# Changing a minibinder against a PapB/FocB family regulator

The target was a PapB/FocB family fimbrial expression transcriptional regulator from Escherichia coli.

Target sequence: MGNNDALLRVRIKQGALVPGKITEDQFCLLVEMSSIRSEKMVQALQEYLVQGKSRIAICENYNLGSSHFSISLDRLQRLSYLASQLSCYYQK

Starting binder sequence: MKVKAKLFMRNLLGNTKIVEVLGPRTLRVYDASDPENPKIYEFKDMDYDVDELIDIGYDMLALEGYFDYKIEQ

Modelled complex:
Amino acid sequence: MGNNDALLRVRIKQGALVPGKITEDQFCLLVEMSSIRSEKMVQALQEYLVQGKSRIAICENYNLGSSHFSISLDRLQRLSYLASQLSCYYQK
Amino acid sequence: MKVKAKLFMRNLLGNTKIVEVLGPRTLRVYDASDPENPKIYEFKDMDYDVDELIDIGYDMLALEGYFDYKIEQ
């Protein structure tokens, strides 16, 4: 039994991280949970998720491969999804 | 093809995956329990150094729930 919008959840990934819409505090929590090893990648992800800068410009500026950036972003997306699933255990 | 580095990672179930760096754009990944069925990843965006490819492999496996790691170079 899912939430009230279980059908929409199948079509819309819960916990989706919208670039430029993530607060610094939320970002820091996600990074801490992720154990991402590359500090350069963490800085790049912050510019994307918190500041909303272009991912093409970010990867060029940091000399990062687009493939590696996508994988690292997926790590944060999955953690955000899991956090959204865990939230119901803490809201009482 | 010469393996330039290996990354070993375990998940909560005790399963181990191995990432082998084969070249500047090439990773070979397999389960320790099934080494005859590797998956080859060819990156088309740029040449990576060995340390970068290890980080890519780490990030890929971490996404699948692997965490406890060891690197051999």
């Amino acid at each position: 039994m899912g939430n009230n919008d279980a059908l929409l959840r199948v079509r819309i990934k819960q916990g989706a991280l919208v670039p430029g819409k993530i607060t610094e505090d939320q970002f820091c929590l996600l990074v801490e949970m992720s154990s991402i090893r590359s500090e350069k990648m963490v800085q790049a992800l912050q510019e994307y998720l918190v500041q909303g800068k272009s991912r093409i410009a970010i990867c060029e500026n940091y000399n990062l491969g687009s493939s590696h950036f996508s994988i690292s972003l997926d790590r944060l997306q999955r953690l955000s999804y899991l956090a959204s699933q865990l939230s119901c255990y803490y809201q009482k | 093809m010469k393996v330039k580095a290996k990354l070993f990672m375990r998940n909560l179930l005790g399963n181990t995956k191995i990432v082998e760096v084969l070249g500047p754009r090439t990773l070979r990944v397999y389960d320790a329990s099934d080494p005859e069925n590797p998956k080859i990843y060819e990156f088309k965006d740029m040449d990576y150094d060995v340390d970068e490819l290890i980080d890519i492999g780490y990030d890929m496996l971490a996404l699948e729930g692997y965490f406890d790691y060891k690197i051999e170079q």

Nothing was measured at the bench: all structures and effects on binding were a model's predictions.

## The binder's loop and helix

Mutant 1 changed the binder's Y to V at position 48 and Y to Q at position 58, and the model judged it far less likely to bind. In the starting design, Y48 in the binder's loop had rested against target G65. Y58, in the binder's helix, had lain against target R37 and hydrogen-bonded to the backbone of target S35. The mutant could not be placed reliably on the target. Losing aromatic surface may have hurt, but neither change could be blamed individually. The starting design remained the parent, meaning the best design so far and the basis of the next mutant.

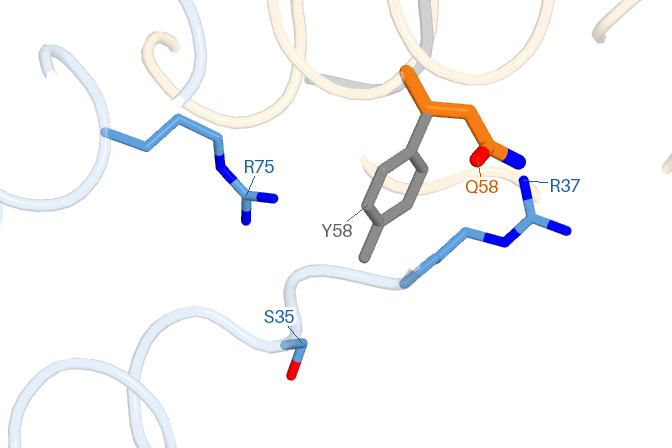
Y to Q at position 58, overlaid on the parent's pose, with the old side chain gray, the new one orange and target S35, R37 and R75 blue. The close-ups each come from a single predicted structure, whose polar contacts are dashed; a bond that most other predictions lack is treated as absent in the text.

Mutant 2, M to I at position 46, was more likely to bind, by the model, and became the parent. Old and new side chains alike touched target G65, while the neighbouring binder residue D45 gained a hydrogen bond to target S67. Isoleucine branches close to the backbone and is less flexible than methionine, so it may have steadied this loop.

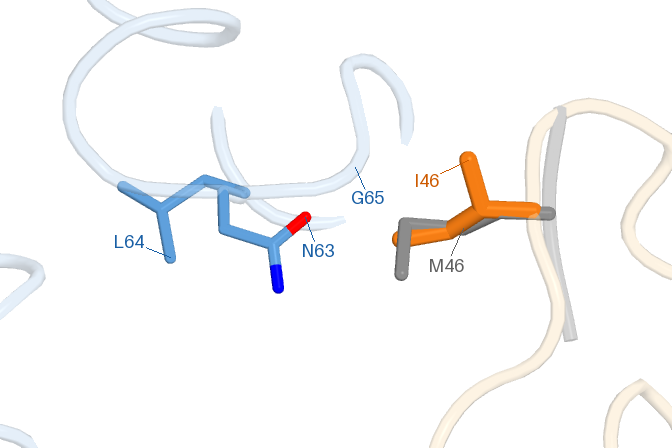
M to I at position 46, beside target N63, L64 and G65.

In mutant 3, D to N at position 59 raised the predicted likelihood of binding, and the change was carried forward. On the binder's helix, D59 had formed a salt bridge with target R75 and hydrogen bonds to target H68 and S72. The neutral N59 lay against target I71 and R75 and hydrogen-bonded to the latter. Binder Y48, E52 and D55 all gained contacts with target H68, although E52 lost its salt bridge to target K40. Removing the charge perhaps let the helix settle better around that histidine.

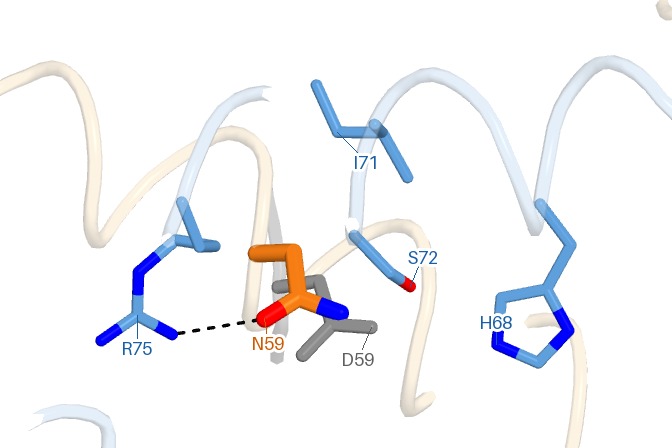
D to N at position 59, among target H68, I71, S72 and R75.

Mutant 4 carried D to S at position 45 and came out of the model far less likely to bind. The parent's D45 had hydrogen-bonded from its loop to the backbone of target S66 and S67, and to the S67 side chain. No dependable pose emerged for the mutant. Serine is shorter and uncharged, and probably could not stand in for the carboxylate.

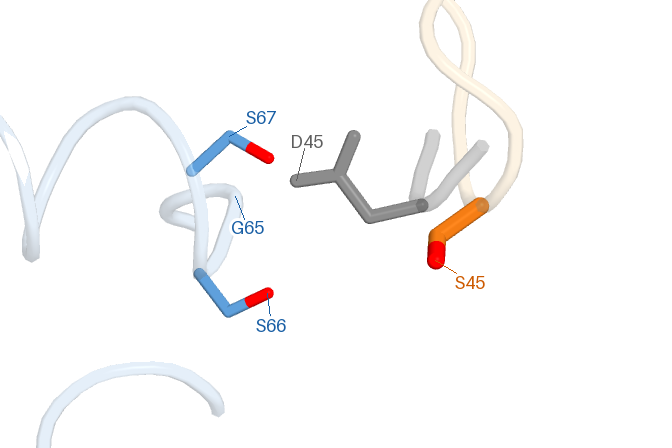
D to S at position 45, overlaid on the parent's pose near target G65, S66 and S67.

## Around target R75

With A to L at position 62, mutant 5 was about as likely to bind as the parent, according to the model, and A62 was retained. Either residue at this helix position touched target R75, and binder I56 picked up a contact with target I71. There seemed to be room for a larger hydrophobic side chain, but little reward for it.

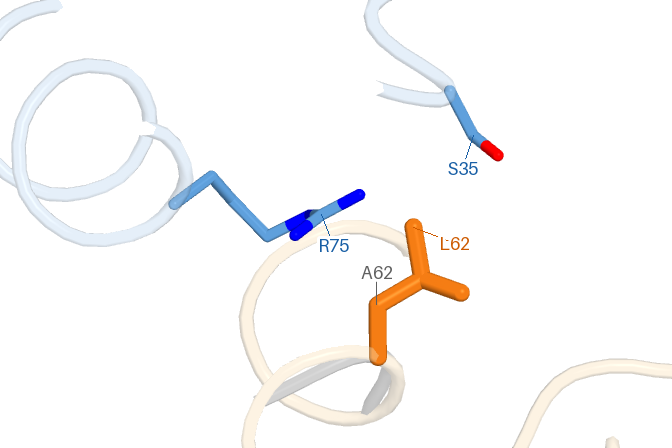
A to L at position 62, with target S35 and R75.

Mutant 6 combined N to S at position 59 with Y to Q at position 69. The model found it more likely to bind, making it the new parent. Binder S59 kept the asparagine's contacts with target I71 and R75, including the hydrogen bond. In a binder loop, Y69 had only grazed target R37, and Q69 made no lasting contact.

Nearby, binder D55 moved its salt bridge from target R37 to target R75, binder Y58 shifted its packing the same way, and binder A62 lost touch with R75. The smaller serine may have made room for its neighbours to gather around that arginine, although its contribution could not be separated from that of Q69.

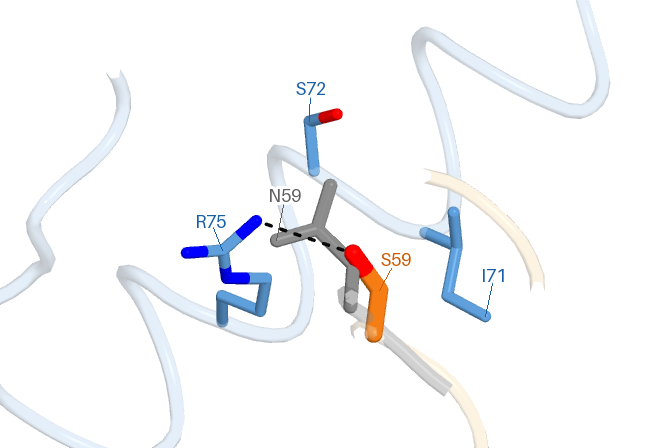
N to S at position 59, facing target I71, S72 and R75.

## Polar and aromatic contacts from target S66 to R75

Mutant 7 paired D to S at position 45 with Y to R at position 58, and its predicted chance of binding fell steeply. In the parent, D45 had hydrogen-bonded to the backbone and side chains of target S66 and S67, and Y58 had leaned on target R75. The mutant had no trustworthy pose. Since S45 alone had been very damaging in an earlier parent, this result said little about R58.

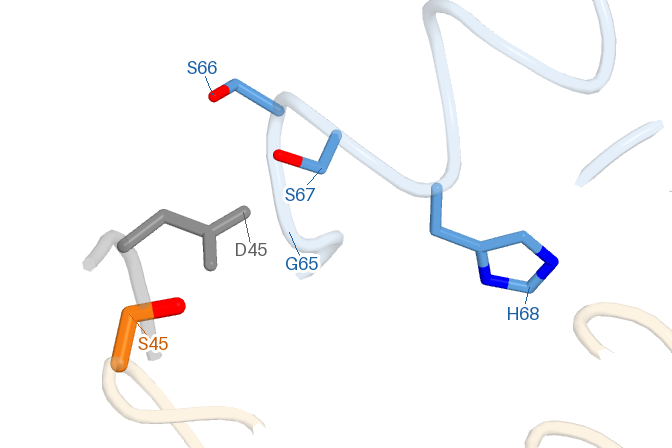
D to S at position 45, alongside target G65, S66, S67 and H68.

D to Y at position 55 left mutant 8 much less likely to bind in the model. From the binder's helix, D55 had touched and hydrogen-bonded to target H68 while forming a salt bridge with target R75. The model could not settle on a complex for the mutant. Tyrosine removed the charge and added a bulky ring, either of which could have disrupted this polar network.

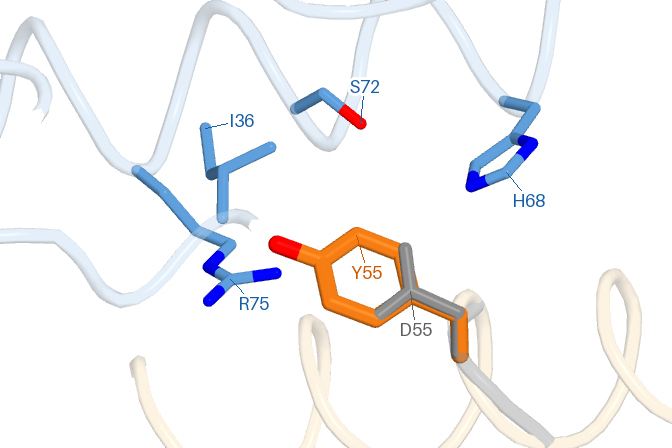
D to Y at position 55, overlaid on the parent's pose with target I36, H68, S72 and R75.

Mutant 9 changed Y to K at position 58, which made binding far less likely, by the model. Where the binder's tyrosine had lain against target R75, lysine found no consistent partner. An aromatic ring offers arginine a broad surface to rest on, whereas lysine is narrow, flexible and also positive. Lost packing and charge repulsion were both plausible causes.

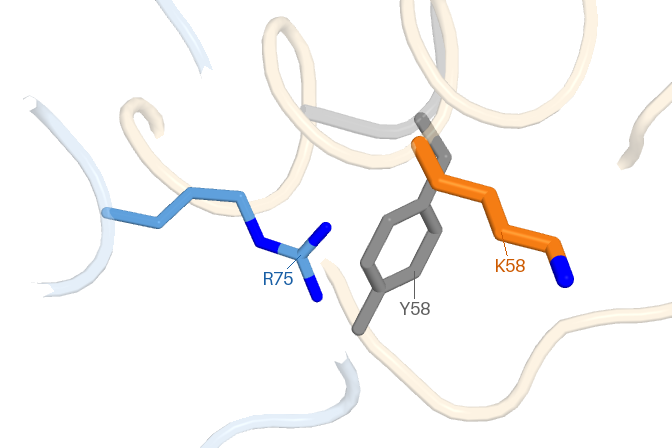
Y to K at position 58, next to target R75.

For mutant 10, D to N at position 45, the model gave a much lower likelihood of binding. No reliable pose showed what became of the hydrogen bonds to target S66 and S67. Asparagine is nearly the size of aspartate, so the result suggested that the charged carboxylate itself mattered. The same change had helped at binder position 59, a reminder that a substitution's value depends on its surroundings.

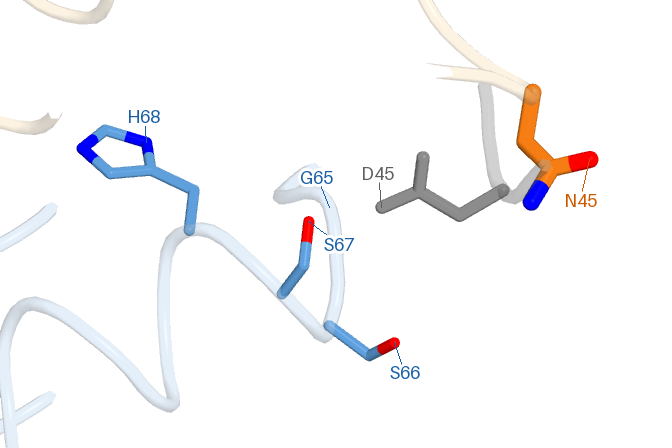
D to N at position 45, near target G65, S66, S67 and H68.

## The two ends of the interface

Mutant 11, I to P at position 46, left the modelled likelihood of binding essentially unchanged, so the parent kept I46. Proline gave up steady contact with target G65, while binder D45 lost a hydrogen bond to target S66 and gained packing against S67. The contact from position 46 thus appeared dispensable. Proline and isoleucine both restrict the backbone, which fitted the idea that loop shape mattered more.

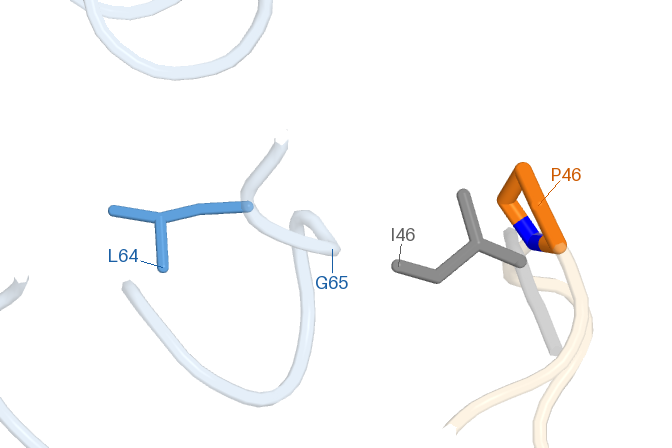
I to P at position 46, beside target L64 and G65.

Mutant 12 introduced L to W at position 63 and was predicted to be far less likely to bind. At the helical end of the interface, binder L63 had nestled among target I71, D74, R75 and R78. Tryptophan reached only R78, and binder S59 also lost its packing against target R75. The large, rigid ring probably could not fit where leucine had.

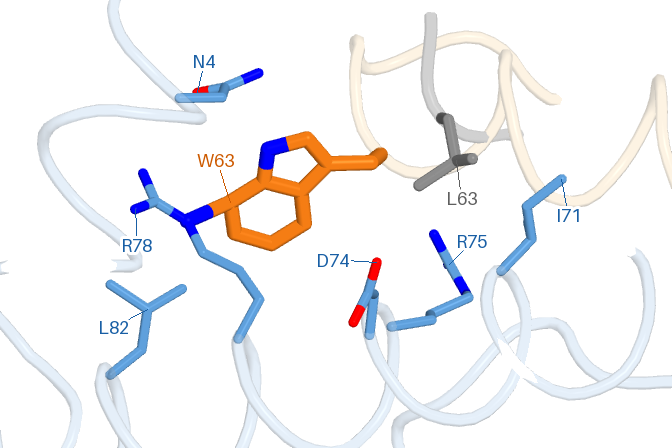
L to W at position 63, with target N4, I71, D74, R75, R78 and L82.

## The aspartates of the loop and helix

After D to Y at position 45, mutant 13 was much less likely to bind, in the model's estimate. The parent's hydrogen bonds to target S66 and S67 had depended on a compact acidic group, and the tyrosine mutant yielded no credible pose. As with serine and asparagine, the missing carboxylate was the simplest explanation, with bulk a possible further cost.

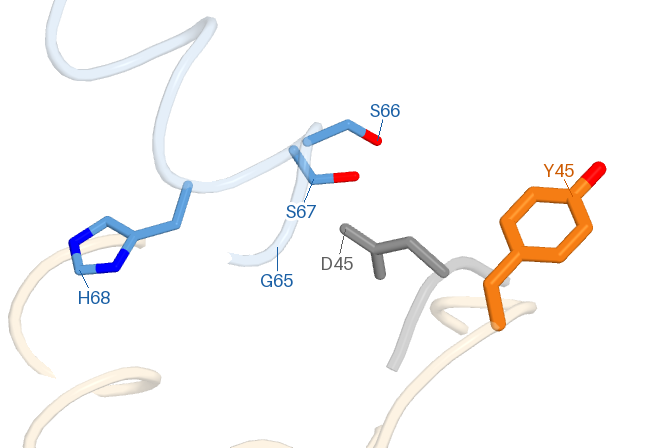
D to Y at position 45, overlaid on the parent's pose by target G65, S66, S67 and H68.

In mutant 14, D to L at position 55 sharply lowered the computed chance of binding. Leucine's side chain could supply neither the hydrogen bond to target H68 nor the salt bridge to target R75, and the binder's placement became uncertain. Because leucine is much smaller than tyrosine, lost polar chemistry seemed a better explanation for both mutants than bulk alone.

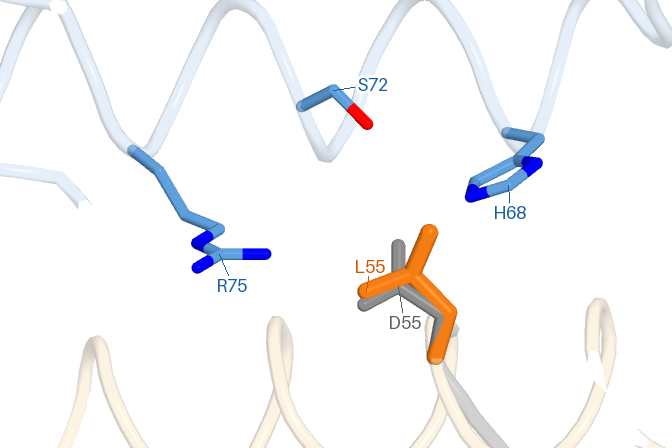
D to L at position 55, overlaid on the parent's pose with target H68, S72 and R75.

## Packing along the target helix

Mutant 15 joined Y to N at position 48 with L to K at position 63, and the model rated it far less likely to bind. Binder Y48 had touched target G65 and H68 and hydrogen-bonded to the H68 backbone, while binder L63 had sat against target I71, D74, R75 and R78. The new contacts could not be determined. Losing the ring or placing lysine near the target's arginines could have hurt, but neither change was tested alone.

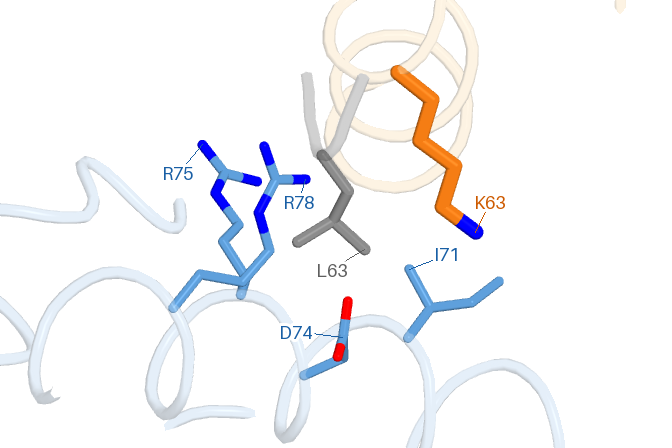
L to K at position 63, among target I71, D74, R75 and R78.

F to N at position 43 made mutant 16 much less likely to bind, by the model. In the binder's loop, F43 had rested on target S67, whereas asparagine held no stable contact. The binder shifted on the target, and its Y48 lost the hydrogen bond to the backbone of target H68. The phenyl ring may therefore have helped to position the whole loop.

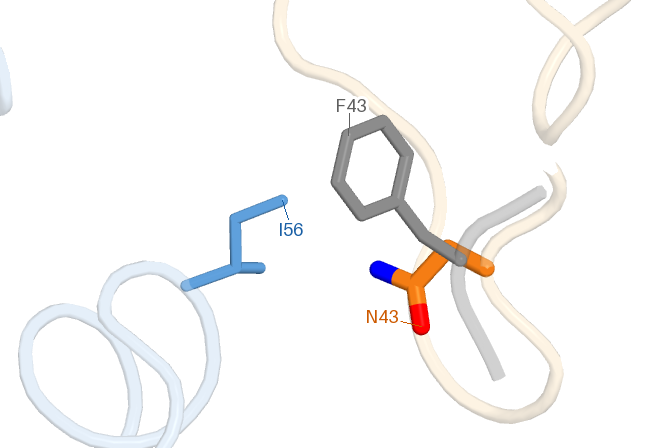
F to N at position 43, with the parent overlaid on the mutant's pose and the target's I56 drawn.

Mutant 17 carried D to A at position 45 and I to K at position 56, and binding was predicted to be far less likely. Alanine lacked the group that had hydrogen-bonded to target S66 and S67. Lysine put a charge where the binder's helix had offered a hydrophobic contact to target H68. No convincing pose was found. Given the other results at position 45, alanine alone might have explained the drop, leaving the effect of K56 unknown.

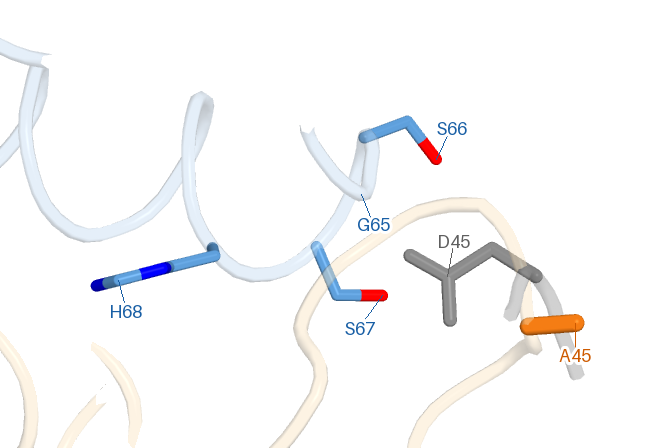
D to A at position 45, overlaid on the parent's pose near target G65, S66, S67 and H68.

## The whole interface

The best design was mutant 6, which the model placed confidently on the target and found far more likely to bind than the starting design. It carried M to I at position 46, D to S at position 59 (by way of N) and Y to Q at position 69.

Final binder sequence: MKVKAKLFMRNLLGNTKIVEVLGPRTLRVYDASDPENPKIYEFKDIDYDVDELIDIGYSMLALEGYFDQKIEQ

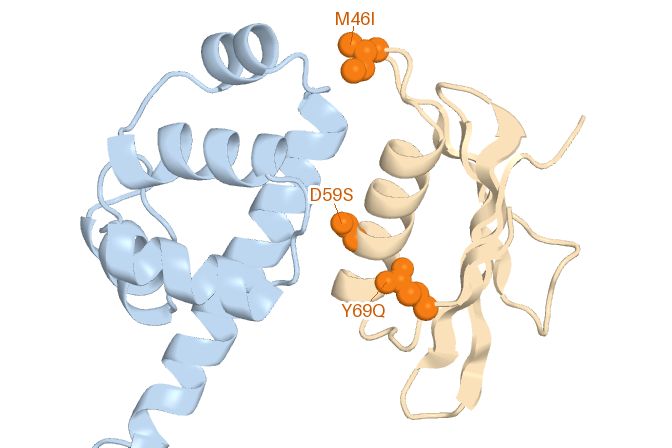
The final complex, with the target pale blue, the binder pale orange and side chains that differ from the start as orange spheres.

In the binder's loop, the predictions favored aspartate at position 45 for hydrogen bonding to target S66 and S67, and even asparagine was a poor substitute. They favored phenylalanine over asparagine at position 43, and isoleucine or proline at position 46. Tyrosine at position 48 linked target G65 and H68, although it was only ever replaced alongside another change.

On the binder's helix, the predictions favored aspartate at position 55 between target H68 and R75, tyrosine at position 58 against R75, and a small, neutral polar residue at position 59. Leucine suited position 63, and extra bulk at position 62 added nothing clear. Binder E52 and I56 against target H68, and binder M60 against target I71, completed the surface but were not tested individually.

Overall, the predictions favored precisely placed carboxylates supported by well-fitted aromatic and aliphatic side chains. They argued against removing the binder's acids at positions 45 and 55, trading its rings at 43 and 58 for asparagine and lysine respectively, or crowding position 63 with tryptophan.